The target is phosphoribosyl-ATP pyrophosphatase from Alphaproteobacteria.

Target sequence: MGKPATKPAPKPSKQQDDKKSDLQQELVLQRLYDTVQSRRGTDPSLSHSARLMARGRNKIAQKFGEEAVECLIEAVNGNRKELIGESADVLYHLIVMWVDAGVSPEDVWTELKRREGTSGIAEKAARPKEKLG

Starting nanobody (both chains are numbered sequentially, without an antibody scheme): QVQLVETGGGLVQAGGSLRLSCATSGFTFSRYIEGWYRQAPGKERELVASIWSDGDTDYADSVKGRFTISRDNAKNTISLEMNSLKPDDTAVYYCNIGNMYWDEFGNWGQGTQVTVSS

Here is the predicted structure of the unmutated complex.
């Protein structure tokens, strides 16, 4: 008989480590959001995020735009290390914009997931999924 | 490790001037805030002035126009030039440096005493 039926499935620990690493990266954005949100309306003397939000929406948007341009420049020039740094700056200022506007990361992830399942429009026979208790 | 050494405090008459200096070494943040803070007896520590890695500055309302923060990148020092000093400026002055994204600051040092006599 030809196939080695004893070939086991991939080890869960390796897949677990990969998923844990992806979750940790996703968690860092959530942790940054939580940090920025916790600074809303607090003492500007102890927090850059509190100061930036106290300066107002236009200033936040200005900083985001500046970092977006820096990010673009590094991407076009092929400067990988600098692109990583500018990408972090862009993500930070985007998160500050979200907090200022009352938007959560989950709101954004939900929208992205909605777009991922656009072909779900063809699930016309699907009825609303009942919840289980 | 971040190491902070404040110098330049002393006793000065109202209307006088002092210049504080702080050596800021041992940090590795690429985006940071450096600042001068002060704490009078029985009061909470408050921001006096800050200078950010992008060059922006900020001042407490009570010191605007009288104090100037500056940074010497070659010496890794920040300074606070204090003019037109008032008795209300009497406090222990501290410098610190923090991570802009996470607001993580180093341990507070001993500070330098500024006493303004009336």
């Amino acid at each position: 008989m030809g196939k080695p039926a004893t070939k086991p499935a991939p080890k869960p620990s390796k897949q677990q480590d990969d998923k844990k690493s992806d979750l940790q990266q996703e968690l860092v954005l959530q942790r940054l959001y939580d940090t920025v949100q916790s600074r809303r309306g607090t003492d500007p003397s102890l927090s850059h995020s509190a100061r930036l939000m106290a300066r107002g929406r236009n200033k936040i948007a200005q900083k985001f735009g500046e970092e977006a341009v820096e990010c673009l420049i590094e991407a076009v020039n092929g400067n990988r290390k600098e692109l990583i740094g500018e990408s972090a700056d862009v993500l930070y200022h985007l998160i500050v914009m979200w907090v200022d506007a009352g938007v959560s990361p989950e709101d954004v992830w939900t929208e992205l997931k909605r777009r991922e399942g656009t072909s779900g429009i063809a699930e016309k026979a699907a009825r609303p999924k009942e919840k289980l208790g | 490790q971040v190491q902070l050494v404040e110098t330049g405090g002393g006793l000065v008459q109202a209307g006088g001037s002092l210049r504080l200096s702080c050596a800021t070494s041992g940090f590795t943040f690429s985006r940071y805030i450096e600042g001068w803070y002060r704490q009078a007896p029985g009061k909470e520590r408050e921001l006096v002035a800050s200078i950010w890695s992008d060059g922006d500055t900020d001042y407490a309302d009570s010191v605007k126009g009288r104090f100037t923060i500056s940074r010497d990148n070659a010496k890794n020092t920040i300074s606070l030039e204090m003019n037109s000093l008032k008795p209300d400026d009497t406090a222990v002055y501290y410098c610190n440096i923090g991570n802009m994204y996470w607001d993580e600051f180093g341990n507070w040092g001993q500070g330098t005493q500024v006493t303004v006599s009336s």

Every structure and outcome here is a computational prediction, and no binding has been measured.

## D103N and F105D

In the binder's CDR3, Asp103 forms a salt bridge with target Arg39 and hydrogen bonds with Ser47 and the His48 backbone, while Phe105 grazes target Leu46. Relative to the starting design, the first incumbent, this mutant reduces predicted binding. Asn103 only brushes Arg39, Asp105 finds no steady partner, and the binder shifts. Losing the aspartate's polar network is a likely cause.

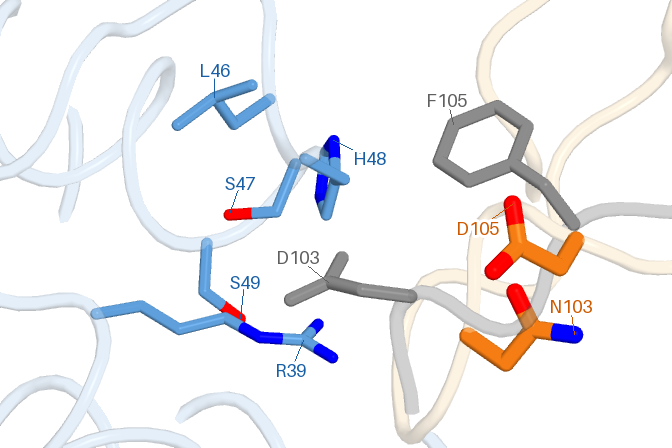
D103N and F105D near target Arg39, Leu46 and Ser47, with old side chains gray, new ones orange and target residues blue. Throughout, dashed lines are the polar contacts of just the one model drawn; the text counts only contacts that most of the models share.

## I33Y and E104F

Ile33 in CDR1 lightly touches target Arg51, and Glu104 in CDR3 has no stable contact. With both mutations, the predicted verdict is essentially no change, and the incumbent stays. Tyr33 skims target Leu46, Ser47 and His48, while Phe104 remains unengaged, so neither ring seems to find a useful site.

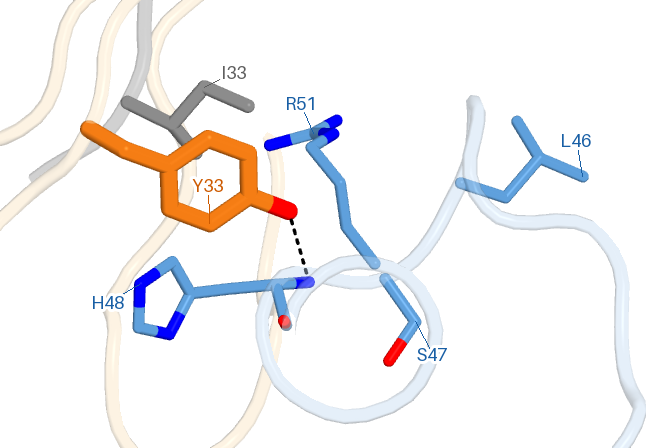
I33Y with target Leu46, Ser47, His48 and Arg51.

## W52E and G98S

Trp52 in CDR2 lies against target His48 and Arg51; Gly98 in CDR3 makes no lasting contact. The mutant is a far stronger predicted hit and becomes the incumbent. Glu52 pairs with target Lys63, and binder Ile33 settles against His48, although binder Asp56 loses its bridge to target Arg55. An acid plausibly suits this basic patch, but Ser98, despite having no steady contact, may also contribute.

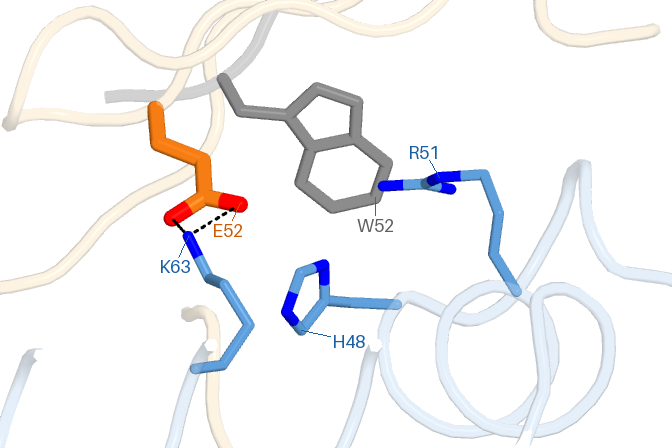
W52E with target His48, Arg51 and Lys63.

## E52W and N99D

This mutant reverts Glu52, the partner of target Lys63, and alters CDR3's unengaged Asn99. Its predicted effect is to reduce binding relative to the incumbent. Trp52 rests against Lys63 without a salt bridge, and Asp99 just reaches target His48. That supports a role for the charge pair, without isolating it.

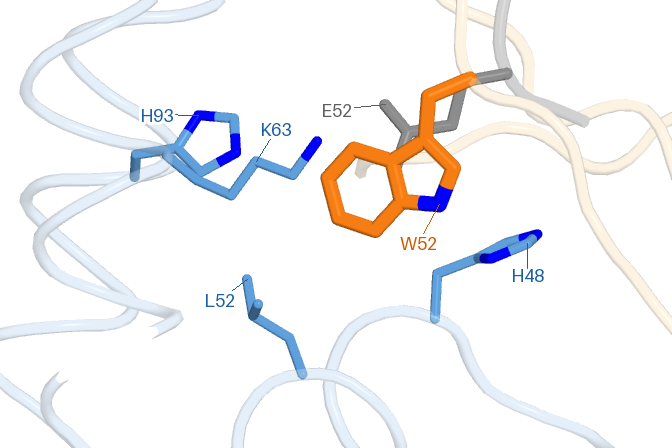
E52W with target His48, Leu52, Lys63 and His93.

## M100S and Y101M

In CDR3, Met100 leans on target His48, while Tyr101 contacts target Ala88 and Tyr92 and hydrogen bonds to Asp89. If both are replaced, the computed verdict is impaired binding. Ser100 still meets His48 and Met101 occupies the tyrosine's site, but the hydrogen bonds to Asp89 vanish, probably explaining part of the loss.

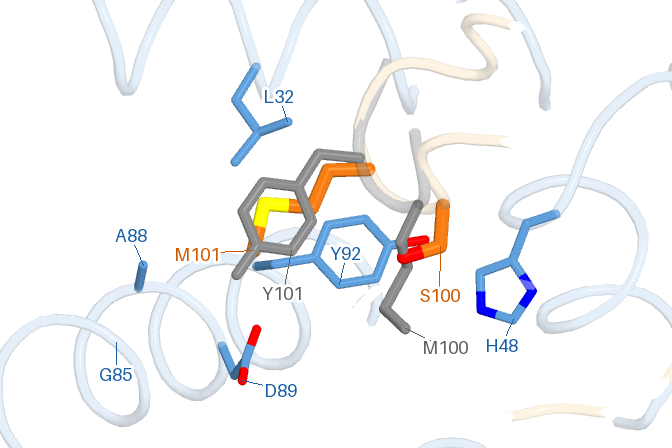
M100S and Y101M with target His48, Ala88, Asp89 and Tyr92.

## S50K and D103A

Ser50 in CDR2 grazes target Arg51, and Asp103 holds target Arg39, Ser47 and His48. This binder is a far weaker predicted hit than the incumbent. Lys50 brings positive charge beside Arg51, and Ala103 keeps only a nonpolar contact with Ser47. Repulsion and lost polar bonds may compound each other.

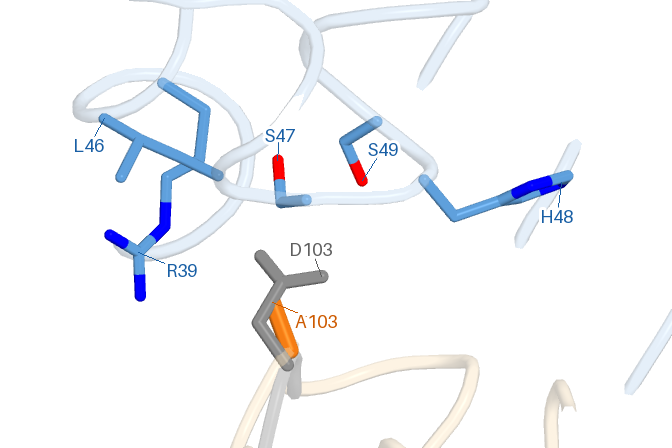
D103A with target Arg39, Ser47 and His48.

## E52N and D103L

Both mutations remove a binder acid: Glu52 pairs with target Lys63, and Asp103 with target Arg39. Their effect is to reduce modelled binding sharply. No reliable docking arrangement emerges, so new contacts cannot be described. Neutral side chains can form neither salt bridge, which may leave the binder poorly anchored.

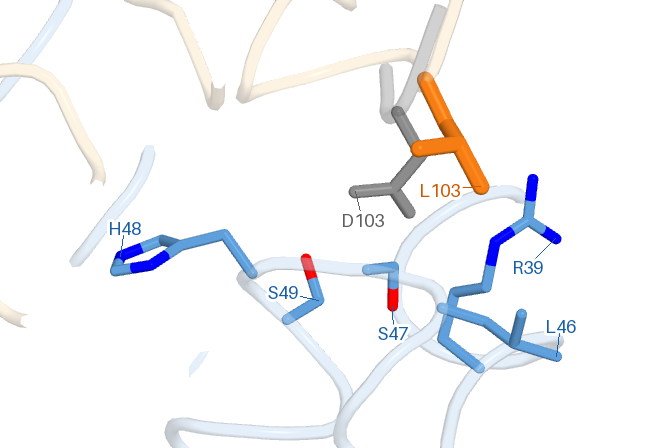
D103L with target Arg39, Ser47 and His48.

## R31K and M100N

Arg31 in CDR1 forms a salt bridge with target Asp89, and Met100 sits against target His48. With these mutations, the predicted verdict is severe impairment. Yet Lys31 keeps the bridge, and Asn100 keeps His48 while adding a backbone hydrogen bond to target Tyr92. The contacts do not explain the drop.

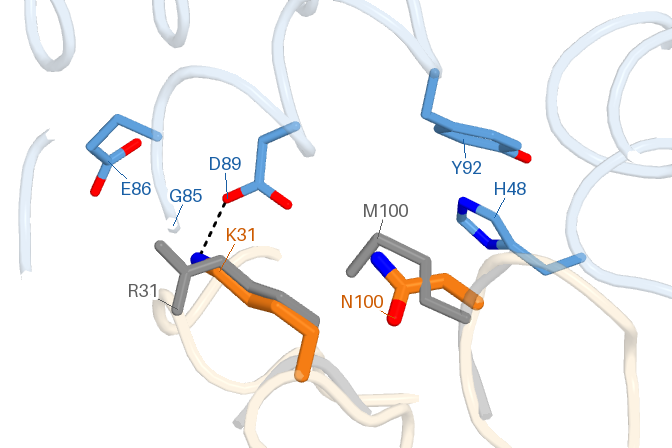
R31K and M100N with target His48, Asp89 and Tyr92.

## M100E and D103K

The mutant puts an acid at Met100, beside target His48, and reverses the charge of Asp103, the partner of target Arg39. It is a much weaker predicted hit than the incumbent. Its placement is too uncertain to assign contacts. Lys103 would be expected to repel Arg39, though Glu100 may also hurt.

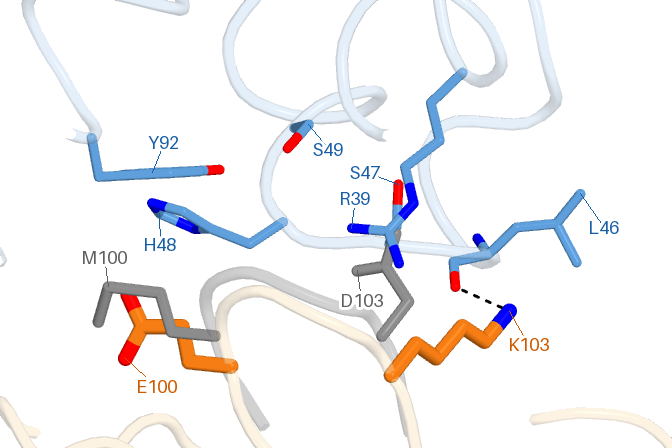
M100E and D103K with target Arg39, Ser47, His48 and Tyr92.

## I33V and M100N

Binder Ile33 and Met100 both rest on target His48. What this mutant does to predicted binding is reduce it. Val33 and Asn100 both retain that contact, so the cause is unclear; the shorter side chains may cover the histidine less well.

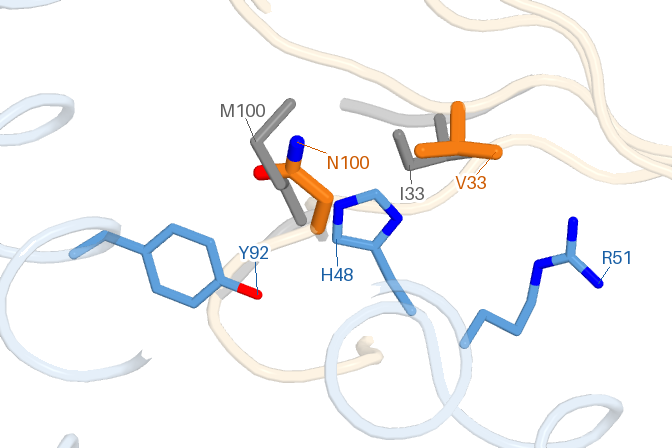
I33V and M100N with target His48, Arg51 and Tyr92.

## D58R and M100H

Asp58 in CDR2 now pairs with target Arg55, and Met100 contacts target His48. If both are mutated, a large impairment is predicted. His100 hydrogen bonds to His48, while Arg58 bonds to the backbone of target Pro44 and crowds Arg51. The binder moves, and its Glu52 loses target Lys63. Positive charge probably suits this basic patch poorly.

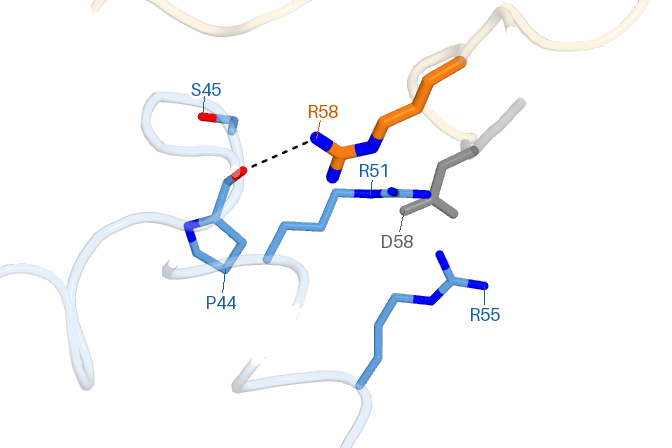
D58R with target Pro44, Ser45, Arg51 and Arg55.

## D54R and M100Y

Asp54 in CDR2 sits near the like-charged target Glu67, and Met100 lies against target His48. This mutant is a stronger predicted hit and becomes the incumbent. Arg54 forms salt bridges with target Glu67, Glu86 and Asp89. Tyr100 nestles among target His48, Tyr92 and His93, hydrogen bonding to His93 and, through its backbone, to His48. Both charge matching and fuller packing probably help.

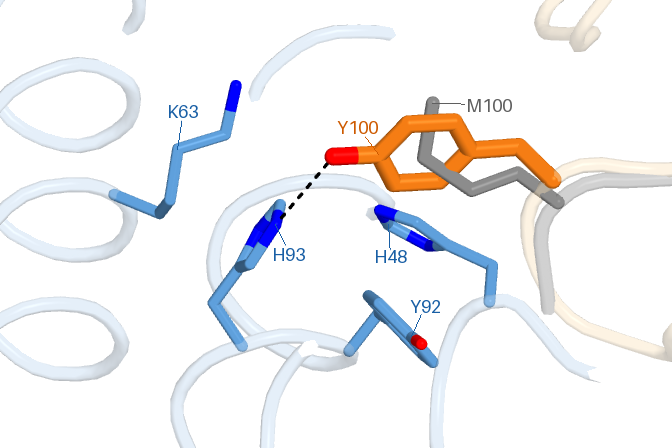
M100Y with target His48, Lys63, Tyr92 and His93.

## Y101N and W102E

Tyr101 contacts target Ala88, Asp89 and Tyr92, while its CDR3 neighbor Trp102 covers target Val28, Arg31, Leu32 and Thr35. The mutations greatly reduce predicted binding relative to the incumbent. Asn101 only skims Leu32 and Thr35, Glu102 hydrogen bonds to target Ser47 and Ser49, and the binder shifts. The new polar bonds apparently cannot replace two rings lying against the target's helices.

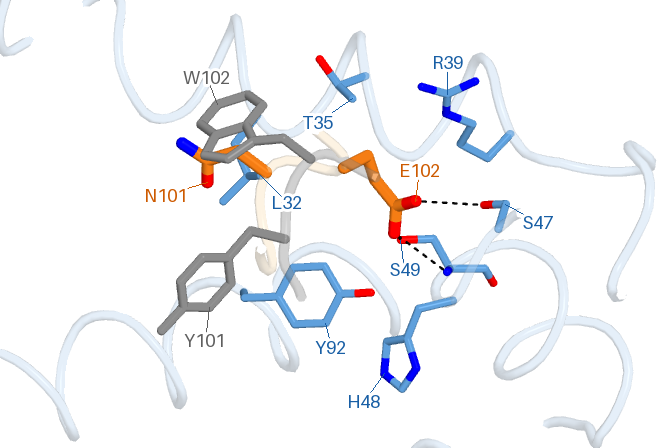
Y101N and W102E with target Leu32, Thr35, Ser47, Ser49 and Tyr92.

## D58K and Y101V

Binder Asp58 pairs with target Arg55, and Tyr101 hydrogen bonds to target Asp89 while touching Ala88 and Tyr92. With both replaced, the modelled verdict is heavy impairment. The binder repositions, with Lys58 near target Lys63 and Val101 against target Leu32 and Tyr92. Charge repulsion and the missing tyrosine are both plausible causes.

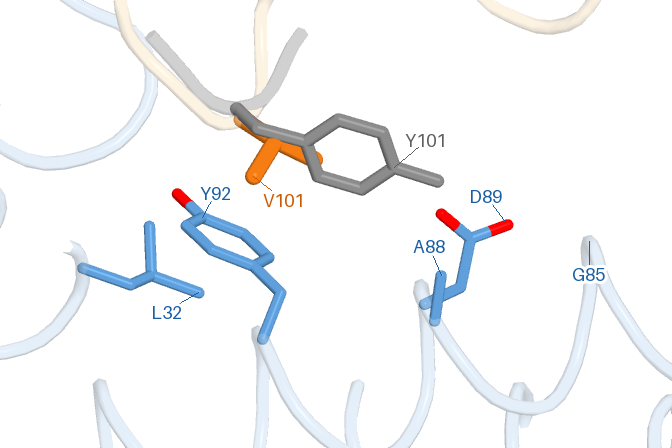
Y101V with target Leu32, Ala88, Asp89 and Tyr92.

## R54F and F105N

Binder Arg54 engages target Glu67, Glu86 and Asp89, and Phe105 now rests on target Leu46. The mutant is a far weaker predicted hit than the incumbent. Phe54 merely brushes Asp89, and Asn105 scarcely reaches Leu46. An uncharged ring cannot satisfy the acidic cluster, and lost hydrophobic contact may add to the cost.

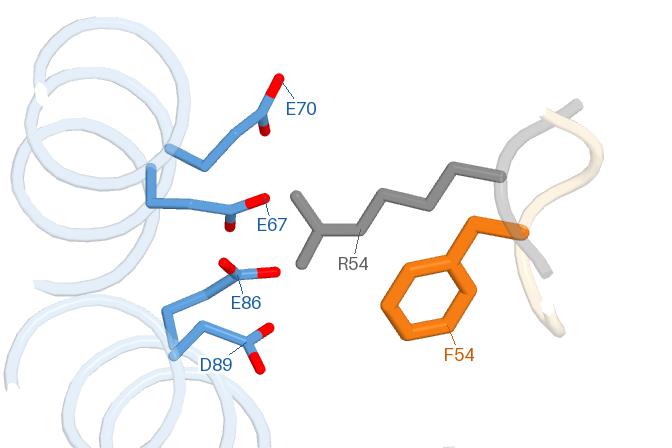
R54F with target Glu67, Glu70, Glu86 and Asp89.

## Y100N and F105M

Binder Tyr100 fits among target His48, Tyr92 and His93, and Phe105 lies against target Leu46. Replacing them reduces predicted binding substantially. Asn100 retains only His48, without the hydrogen bonds, and Met105 has no steady partner. Both sites seem to prefer a ring, though their contributions cannot be separated.

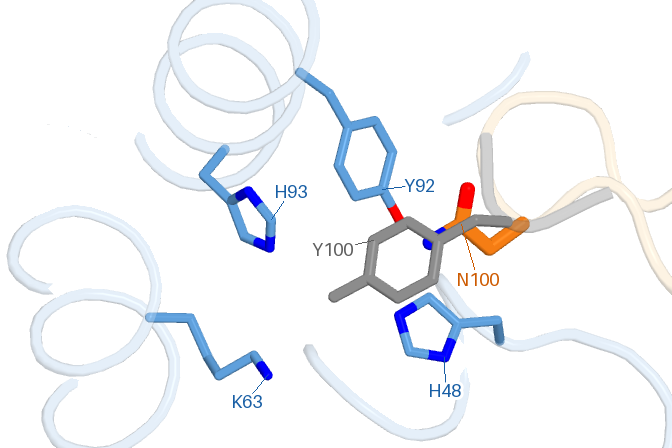
Y100N with target His48, Lys63, Tyr92 and His93.

## The final design and what the target favors

The best design overall is the D54R and M100Y mutant, which also carries W52E and G98S. It is predicted to bind far better than the starting nanobody, with a confidently modelled interface.

Final sequence: QVQLVETGGGLVQAGGSLRLSCATSGFTFSRYIEGWYRQAPGKERELVASIESRGDTDYADSVKGRFTISRDNAKNTISLEMNSLKPDDTAVYYCNISNYYWDEFGNWGQGTQVTVSS

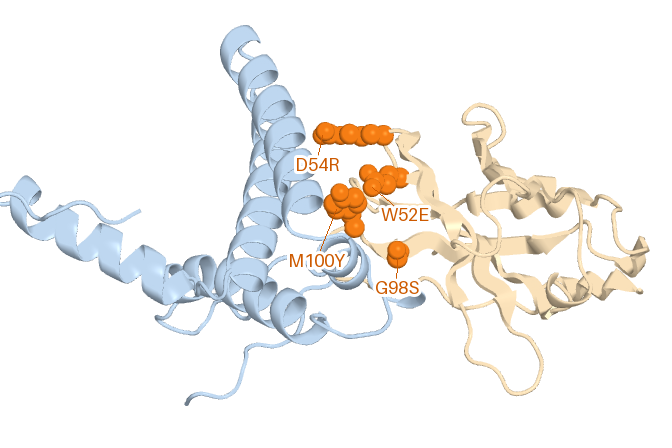
The final complex, with the target pale blue, the binder pale orange and side chains that differ from the start as orange spheres.

The predictions favor an aromatic CDR3: Tyr100 among target His48, Tyr92 and His93, Tyr101 at target Ala88, Asp89 and Tyr92, Trp102 along the target helix from Val28 to Thr35, and Phe105 on target Leu46. They also favor Asp103 facing target Arg39, Ser47 and His48; every mutant that replaces it has weaker predicted binding.

Elsewhere, they favor charge matched patch by patch. Binder Glu52 and Asp58 suit target Lys63 and Arg55, while binder Arg54, joined by Arg31, suits the target's acidic cluster of Glu67, Glu86 and Asp89.

The predictions disfavor positive charge at binder positions 50, 58 and 103, and replacing the CDR3 rings with smaller or non-aromatic side chains. Because all mutations come in pairs, these single-position preferences remain inferences.